Designing a helical minibinder against a DUF4154 domain-containing protein

How does a small protein hold a surface that mixes oily side chains with charges of both signs? It has to cover the hydrocarbon while leaving the polar groups a partner or access to water. That is the problem posed by our target, the DUF4154 domain-containing protein from Beggiatoa leptomitoformis. All structures and binding effects here are computed predictions, not experimental observations.

The target sequence: MLLVLHKHYFSILLLCLSYTNMLYAGDLSLSESQLKAMYLFRYSSFIEWTTEALTTNTFKICVFGENPFGKSLDLAVANETVNGLPIEALYINQQKNILGCHILFIAKSESAELDSILTLIQHSPILTVSDIKDFIHLGGMIEFYIRDNKVRFFINPDLSKGVGLRIDANLLRVGDIVTP

The starting binder, 67 residues long: DEEKEEEKRKSPIYQSIIEELIRESLKKLQKAGKLTMETVQEMKKEFRGMGVSSFDFVYLLLQVLQQ

Modelled complex:
């Protein structure tokens, strides 16, 4: 018991010492878009989809519109699975292709089309996420916002439940709950 | 193995200790400016080999960065 714990402790310490010796990498921190990409990855396990929604070959995290993440979402989901499904990042520019998504990030470039997008999927078990201002009040489920240089989010659990999504209590604890 | 046996016998105390060690390591790397996307993906892979899921690792990372 103690020996196994010491083994893990030494492994973690050696890993940290190795990384702190990387002199030329020392001025980089995770950007806002990289943090949002990691939140999208994390939502896939905090939220439970219906069995019917998970009959696909992959778990699809889709970006609709102009991609703000660069490669960060691809990196976040690379070689990852959820519910036995490989996670796939998809970059979509046609509304007809959003119905197959499990998580749909709607980019700011699509603000003018937002009502038509949300109407198209309003009965589908698709988690909608955006950083469009007031997204949460316009019929969205999760709205990213920035406060004190941190990425935060509003969440509407009643709307998510209405389409058959169940949100884990740990996600509700870190989000700002909105009940319009 | 011993890791599998310990995971099967995991108590909240042992999970808490491992999580705190990870949190302290992430805080140290954050303070040193060493938390890059590349470093995070390497850490995620290595901790998965130690029995820490990628989801749990990213949750701890986000707690450290976003408190």
């Amino acid at each position: 018991m103690l020996l196994v714990l010491h083994k893990h402790y030494f492994s973690i310490l050696l890993l940290c010492l190795s990384y702190t010796n990387m002199l030329y990498a020392g001025d980089l921190s995770l950007s806002e878009s990289q943090l949002k990409a990691m939140y999208l990855f994390r939502y896939s396990s905090f939220i439970e989809w219906t069995t019917e929604a998970l009959t696909t070959n992959t778990f699809k995290i889709c970006v609709f519109g102009e991609n703000p993440f660069g490669k960060s979402l691809d990196l976040a989901v690379a070689n990852e699975t959820v519910n036995g499904l490989p996670i796939e990042a998809l970059y979509i520019n046609q509304q007809k292709n959003i119905l197959g998504c499990h998580i749909l990030f709607i980019a700011k470039s699509e603000s003018a089309e937002l009502d038509s997008i949300l109407t198209l999927i309003q009965h589908s078990p698709i988690l909608t996420v955006s950083d469009i201002k007031d997204f949460i009040h316009l019929g969205g489920m999760i709205e990213f916002y920035i406060r004190d240089n941190k990425v935060r989010f509003f969440i509407n659990p009643d709307l998510s439940k209405g389409v058959g999504l169940r949100i884990d209590a740990n996600l509700l604890r870190v989000g700002d709950i909105v009940t319009p | 193995d011993e890791e599998k046996e310990e995971e099967k016998r995991k108590s909240p105390i042992y999970q808490s200790i491992i999580e705190e060690l990870i949190r302290e390591s992430l805080k140290k790397l954050q303070k040193a400016g060493k938390l890059t996307m590349e470093t995070v993906q390497e850490m995620k892979k290595e901790f998965r080999g130690m029995g820490v899921s990628s989801f749990d690792f990213v949750y701890l990372l986000l707690q450290v960065l976003q408190q």

At the outset, binder helices 2 and 3 meet the target's N-terminal stretch, including Ile12 and Tyr19. Helix 3 also reaches target Leu75 and Glu80, while helix 4 lies against target Met38, Phe41 and Arg42. Each trial modifies the best design so far and is compared with it.

1. Y14E, in helix 2, is predicted to leave binding about the same. Binder Tyr14 has no steady target contact, and the glutamate rests against target Leu5. Its charge finds no partner on the target, and we keep tyrosine.

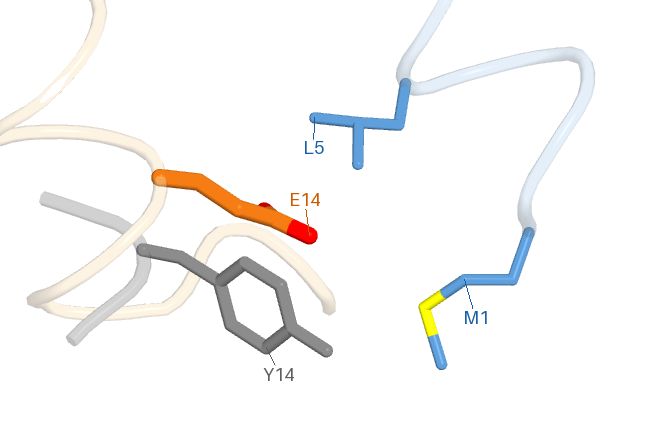
Y14E near target Met1 and Leu5, with the old side chain gray, the new one orange and target residues blue. Dashes in these pictures mark polar contacts in a single prediction; the discussion ignores those that don't recur across predictions.

2. R48K, in helix 3, has no clear effect on predicted stability. Lysine preserves the salt bridge to target Glu80 and adds a hydrogen bond to the backbone of target Asn79. Either positive side chain seems adequate, and arginine stays.

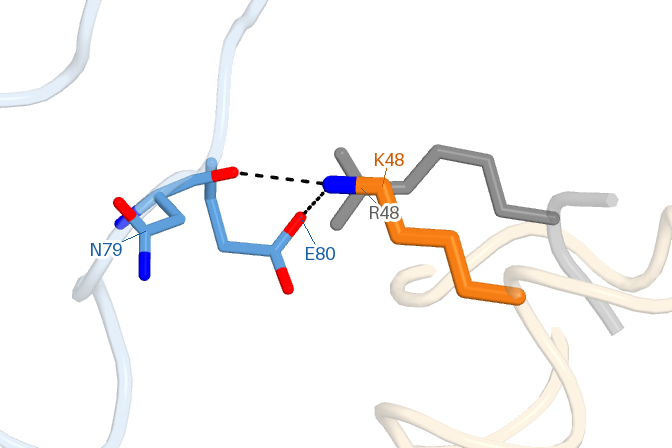
R48K beside target Asn79 and Glu80.

3. K44S/F55Q is predicted to destabilize the complex severely. In helix 3, binder Lys44 bonds to the target's Ala76 backbone and Glu80, whereas serine only grazes target Arg42. In helix 4, Phe55 lies against target Phe41, Arg42, Ser45 and Val82, whereas glutamine contacts Ser45, Phe46 and Asp168. The binder shifts and its Arg48 salt bridge also breaks, but we cannot divide the blame.

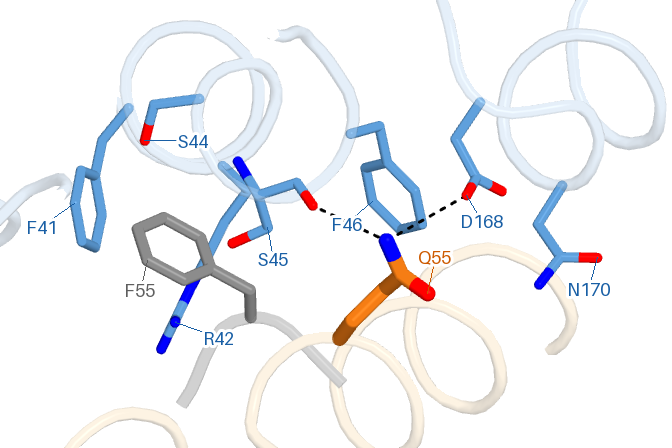
F55Q with target Phe41, Arg42, Ser45, Phe46 and Asp168.

4. S54A, in helix 4, is predicted to impair binding greatly. Alanine still touches target Phe41, but lacks the hydroxyl that hydrogen-bonds to target Glu80. Neighboring binder Phe55 also loses its packing against target Arg42. That one hydroxyl probably helps seat the helix.

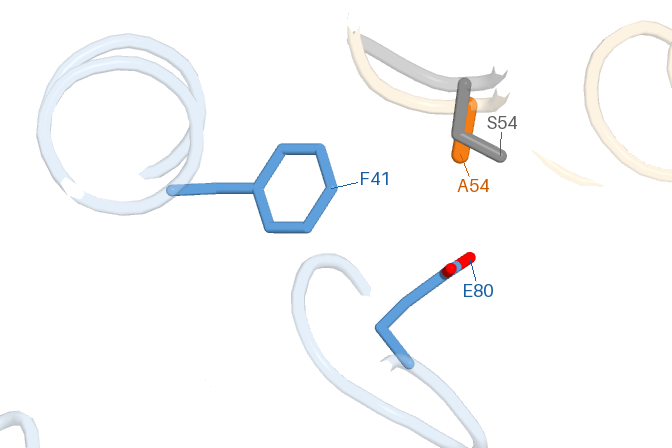
S54A beside target Phe41 and Glu80.

5. With L29F/Q63E, predicted binding hardly changes. Binder Leu29, in helix 2, touches target Tyr19, but the larger phenylalanine finds no lasting contact. Position 63, in helix 4, has none before or after. The leucine contact looks dispensable, and neither substitution is kept.

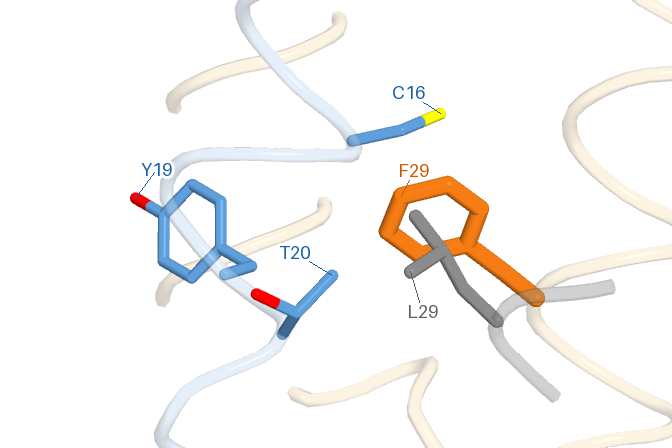
L29F near target Cys16, Tyr19 and Thr20.

6. F55L is predicted to destabilize the complex sharply. Phenylalanine fits among target Phe41, Arg42, Ser45 and Val82, but the leucine variant cannot be placed reliably on the target. Being hydrophobic is apparently not enough here, and a flat ring may matter.

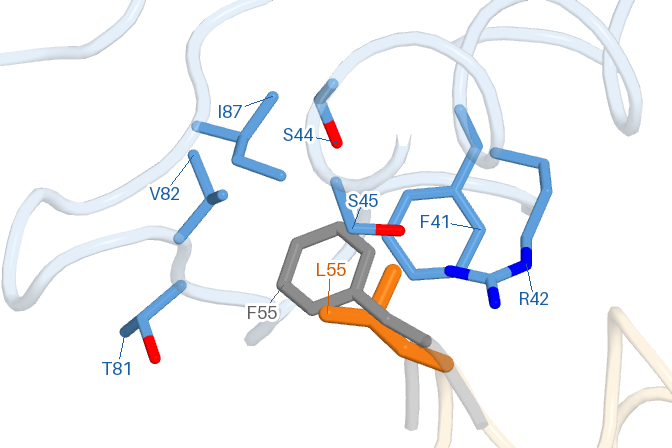
F55L with target Phe41, Arg42, Ser45 and Val82.

7. For M43Q, in helix 3, the prediction is greatly impaired binding. Binder Met43 lies against target Tyr19, and with glutamine no dependable arrangement emerges. The two side chains have similar reach, so the polar amide is probably a poor replacement for sulfur and methyl against that ring.

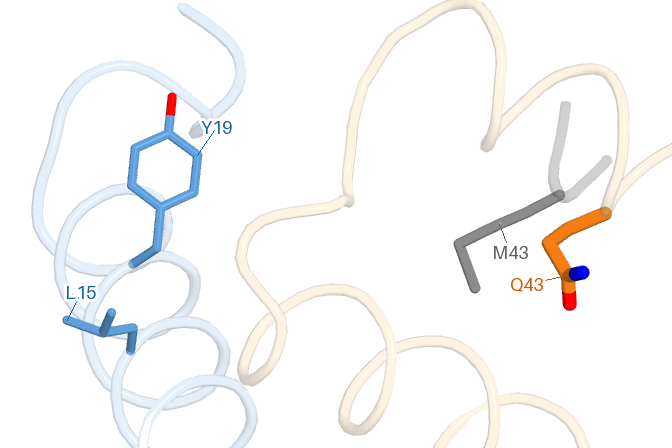
M43Q near target Leu15 and Tyr19.

8. K34R, in the loop between helices 2 and 3, is predicted to be roughly neutral. Lysine touches target Thr20, while arginine bonds to the backbone of target Met22 and pairs with target Asp27. Water may compete for these bonds, offsetting their value, and lysine stays.

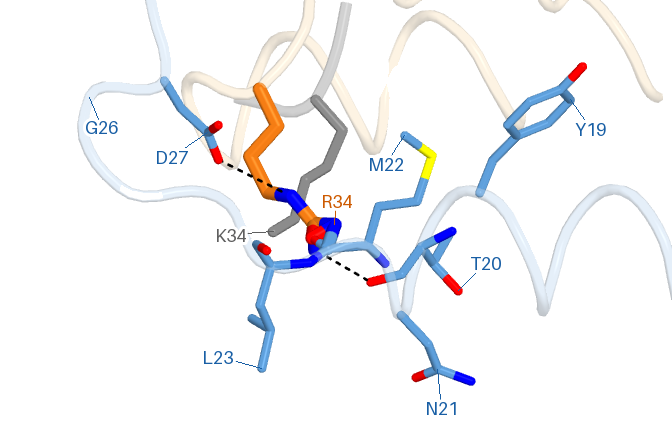
K34R with target Thr20, Met22 and Asp27.

9. K44W/L65Q is predicted to impair binding severely. Tryptophan removes the positive charge facing target Glu80, and glutamine puts an amide where binder Leu65, in helix 4, meets target Leu30 and Leu35. Either could be costly, and the variant's position is too uncertain to say more.

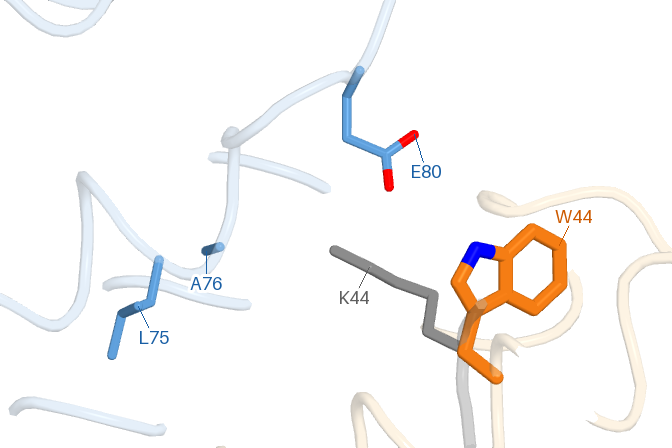
K44W, laid onto the earlier design's pose, near target Leu75, Ala76 and Glu80.

10. A32S, in helix 2, makes little difference to predicted binding. Neither residue holds a steady contact with the target, so the added hydroxyl has little to offer the interface. We keep alanine.

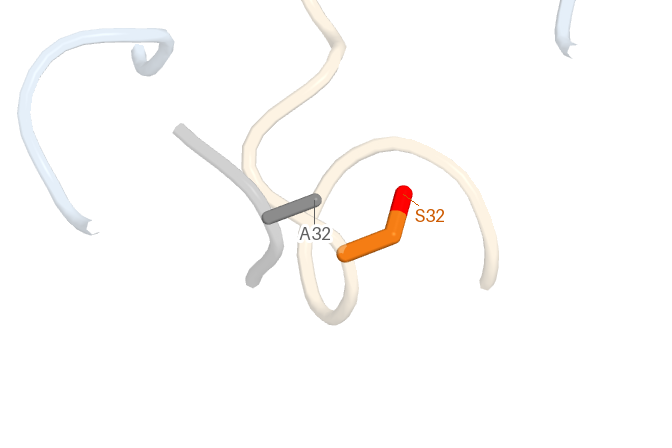
A32S, with no target residue close enough to be drawn.

11. I17T, also in helix 2, leaves the complex about as stable in the prediction. Isoleucine touches target Leu5, while threonine touches target Tyr9, as binder Ile18 now does too. This region seems able to trade one contact for another, and isoleucine remains.

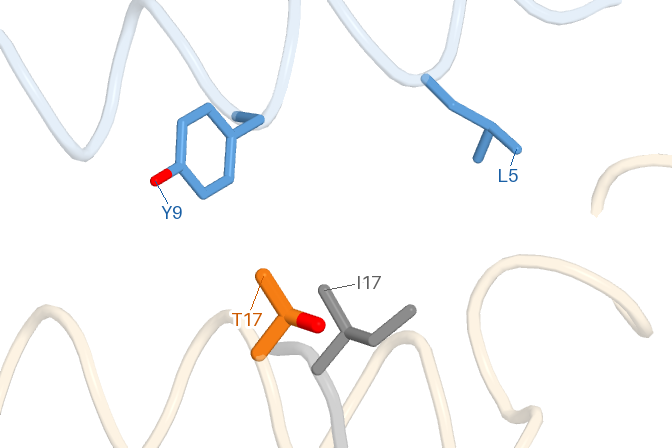
I17T beside target Leu5 and Tyr9.

12. M43F is predicted to impair binding. Phenylalanine keeps methionine's contact with target Tyr19 and adds target Leu15, so the contacts alone do not explain the loss. Perhaps a rigid ring fits this space less comfortably than a flexible chain.

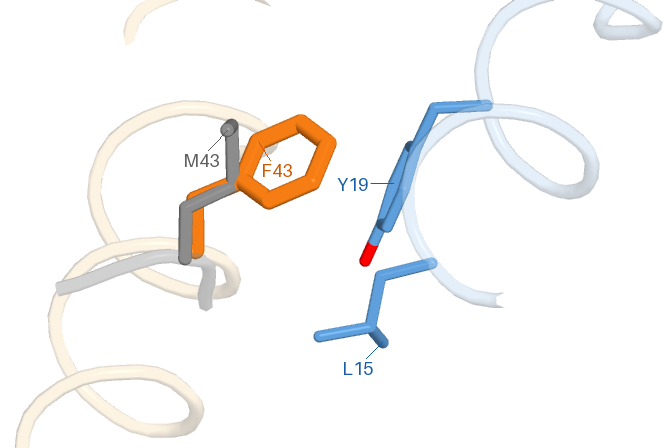
M43F against target Leu15 and Tyr19.

13. R48K/F55H is predicted to preserve binding at about the same level. Binder Lys48 maintains the salt bridge to target Glu80. His55 still lies against target Phe41 and Ser45, and hydrogen-bonds to Ser45 and the backbone of target Thr81. Since R48K alone is neutral, histidine seems a fair stand-in where leucine is not, which supports a preference for a ring. Neither substitution is carried forward.

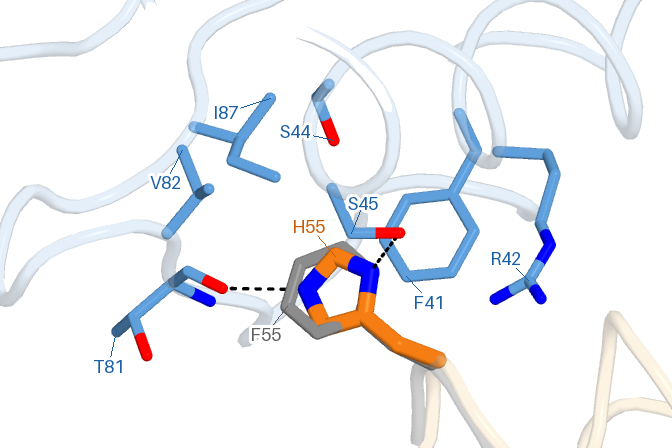
F55H with target Phe41, Ser45 and Thr81.

14. Q41L, in helix 3, is predicted to stabilize the complex. Both glutamine and leucine touch target Leu75, but leucine offers pure hydrocarbon, plausibly a better match. Other contacts rearrange: binder Met37 loses target Leu75 and Ala76, and binder Ser25 gains a hydrogen bond to the backbone of target Cys16. This becomes the best design so far.

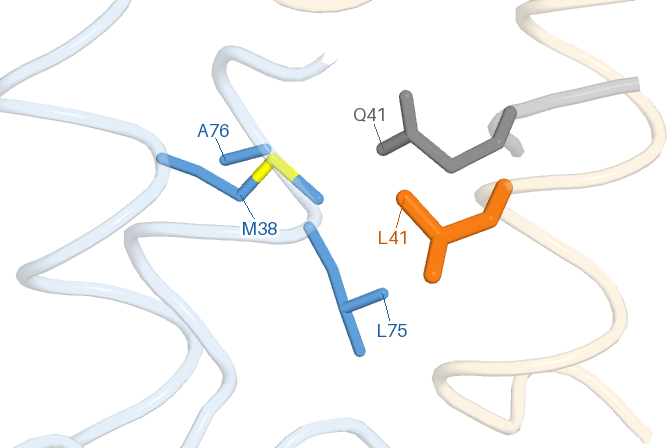
Q41L with target Met38, Leu75 and Ala76.

15. M43I, on the Leu41 design, is predicted to destabilize the complex greatly. Methionine rests on target Tyr19, while the isoleucine variant has no trustworthy placement. Isoleucine is shorter and branches near the backbone. Together with glutamine and phenylalanine, it suggests a need for a side chain that is at once nonpolar, slender and flexible.

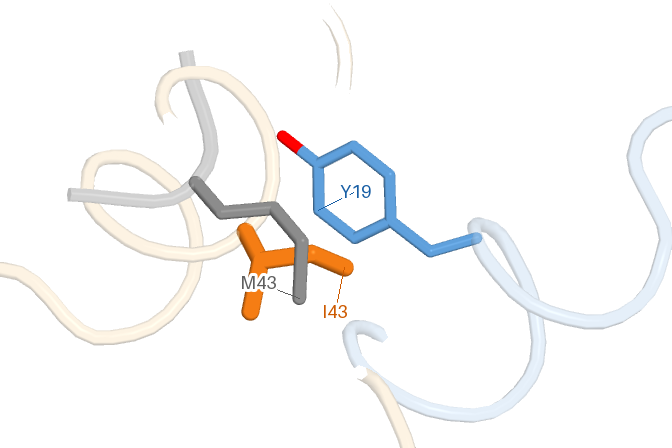
M43I, laid onto the earlier design's pose, near target Tyr19.

16. K28L/K44D brings a large predicted impairment of binding. Binder Lys28, in helix 2, touches target Thr20, and Lys44 bonds to target Ala76 and Glu80. The variant's new contacts cannot be read with confidence. Repulsion between aspartate and Glu80 is a reasonable suspect, although position 44 never changes alone.

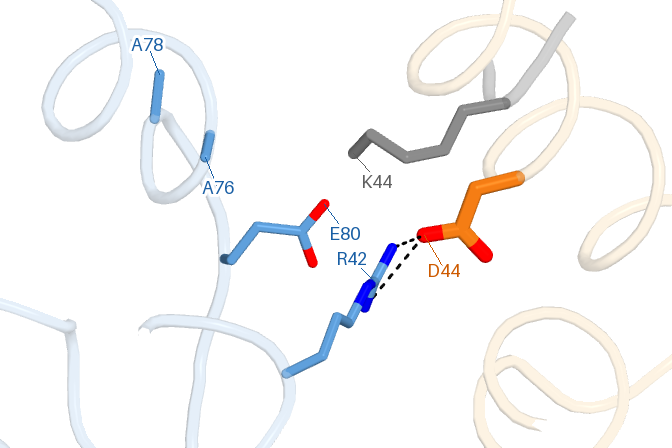
K44D near target Arg42, Ala76 and Glu80.

17. M37F/Y59E is predicted to improve binding. In helix 3, binder Phe37 keeps methionine's contacts with target Leu30, Gln34, Met38 and Ser72, and also reaches Leu75. In helix 4, Glu59 retains tyrosine's contacts with target Arg42 and Phe46 and adds a salt bridge to Arg42. Fuller packing and charge pairing could each help, but we cannot separate them. Both join Leu41 in the best design so far.

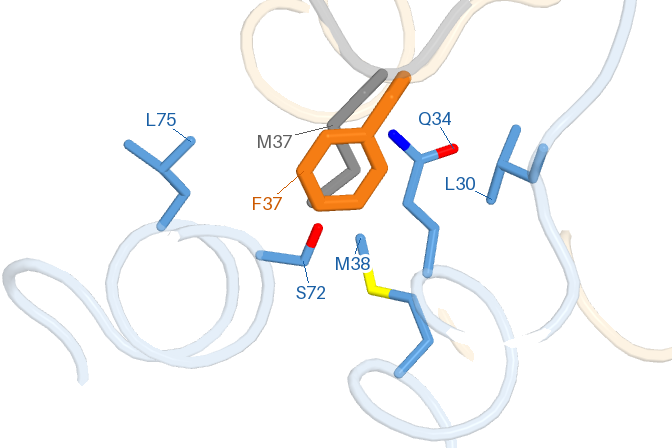
M37F among target Leu30, Gln34, Met38, Ser72 and Leu75.

18. F47V/V58M is predicted to destabilize the complex substantially. Binder Phe47, in helix 3, covers target Leu15 and Cys16, whereas the smaller valine makes no steady contact. At position 58, in helix 4, methionine keeps target Met38 and Phe41 but loses Arg42. Lost packing at either place could be responsible, and we keep neither substitution.

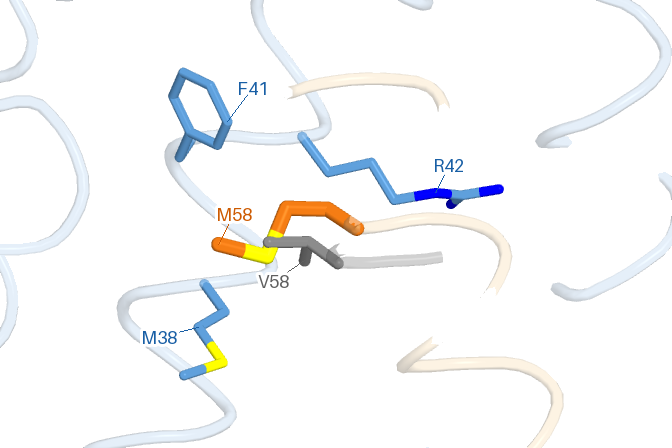
V58M with target Met38, Phe41 and Arg42.

The best design overall comes from trial 17 and carries M37F/Q41L/Y59E. It is predicted to bind far better than the starting design, with a confidently modelled interface.

Its sequence: DEEKEEEKRKSPIYQSIIEELIRESLKKLQKAGKLTFETVLEMKKEFRGMGVSSFDFVELLLQVLQQ

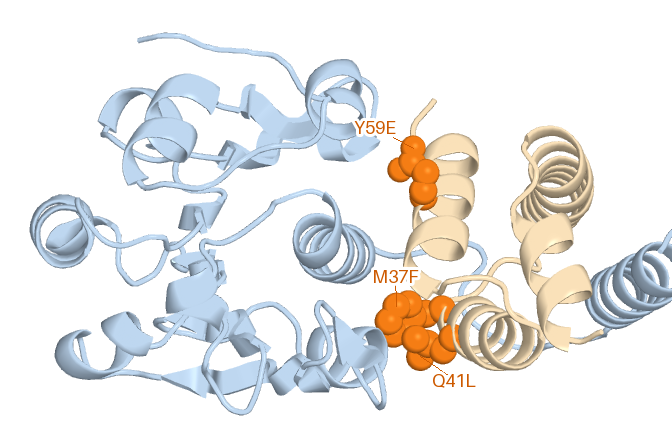
The final complex, with the target pale blue, the binder pale orange and the side chains that differ from the start as orange spheres.

So what does this target want? The predictions favor an interface carried by binder helices 3 and 4. Single substitutions argue for methionine at binder position 43 against target Tyr19, a serine hydroxyl at 54 for target Glu80, leucine at 41 against target Leu75, and a ring at 55 beside target Phe41. That ring can be phenylalanine or, apparently, histidine. Position 48 accepts either arginine or lysine opposite Glu80.

With less certainty, because the evidence comes from paired substitutions, they favor binder Phe37 in the hydrophobic patch around target Met38 and Glu59 opposite target Arg42, along with keeping binder Lys44, Phe47, Val58 and Leu65. The changes tried at binder positions 14, 17, 29, 32, 34 and 63 matter little. The predictions warn against polar, branched or aromatic replacements at 43, leucine at 55, and removing the partners of target Glu80.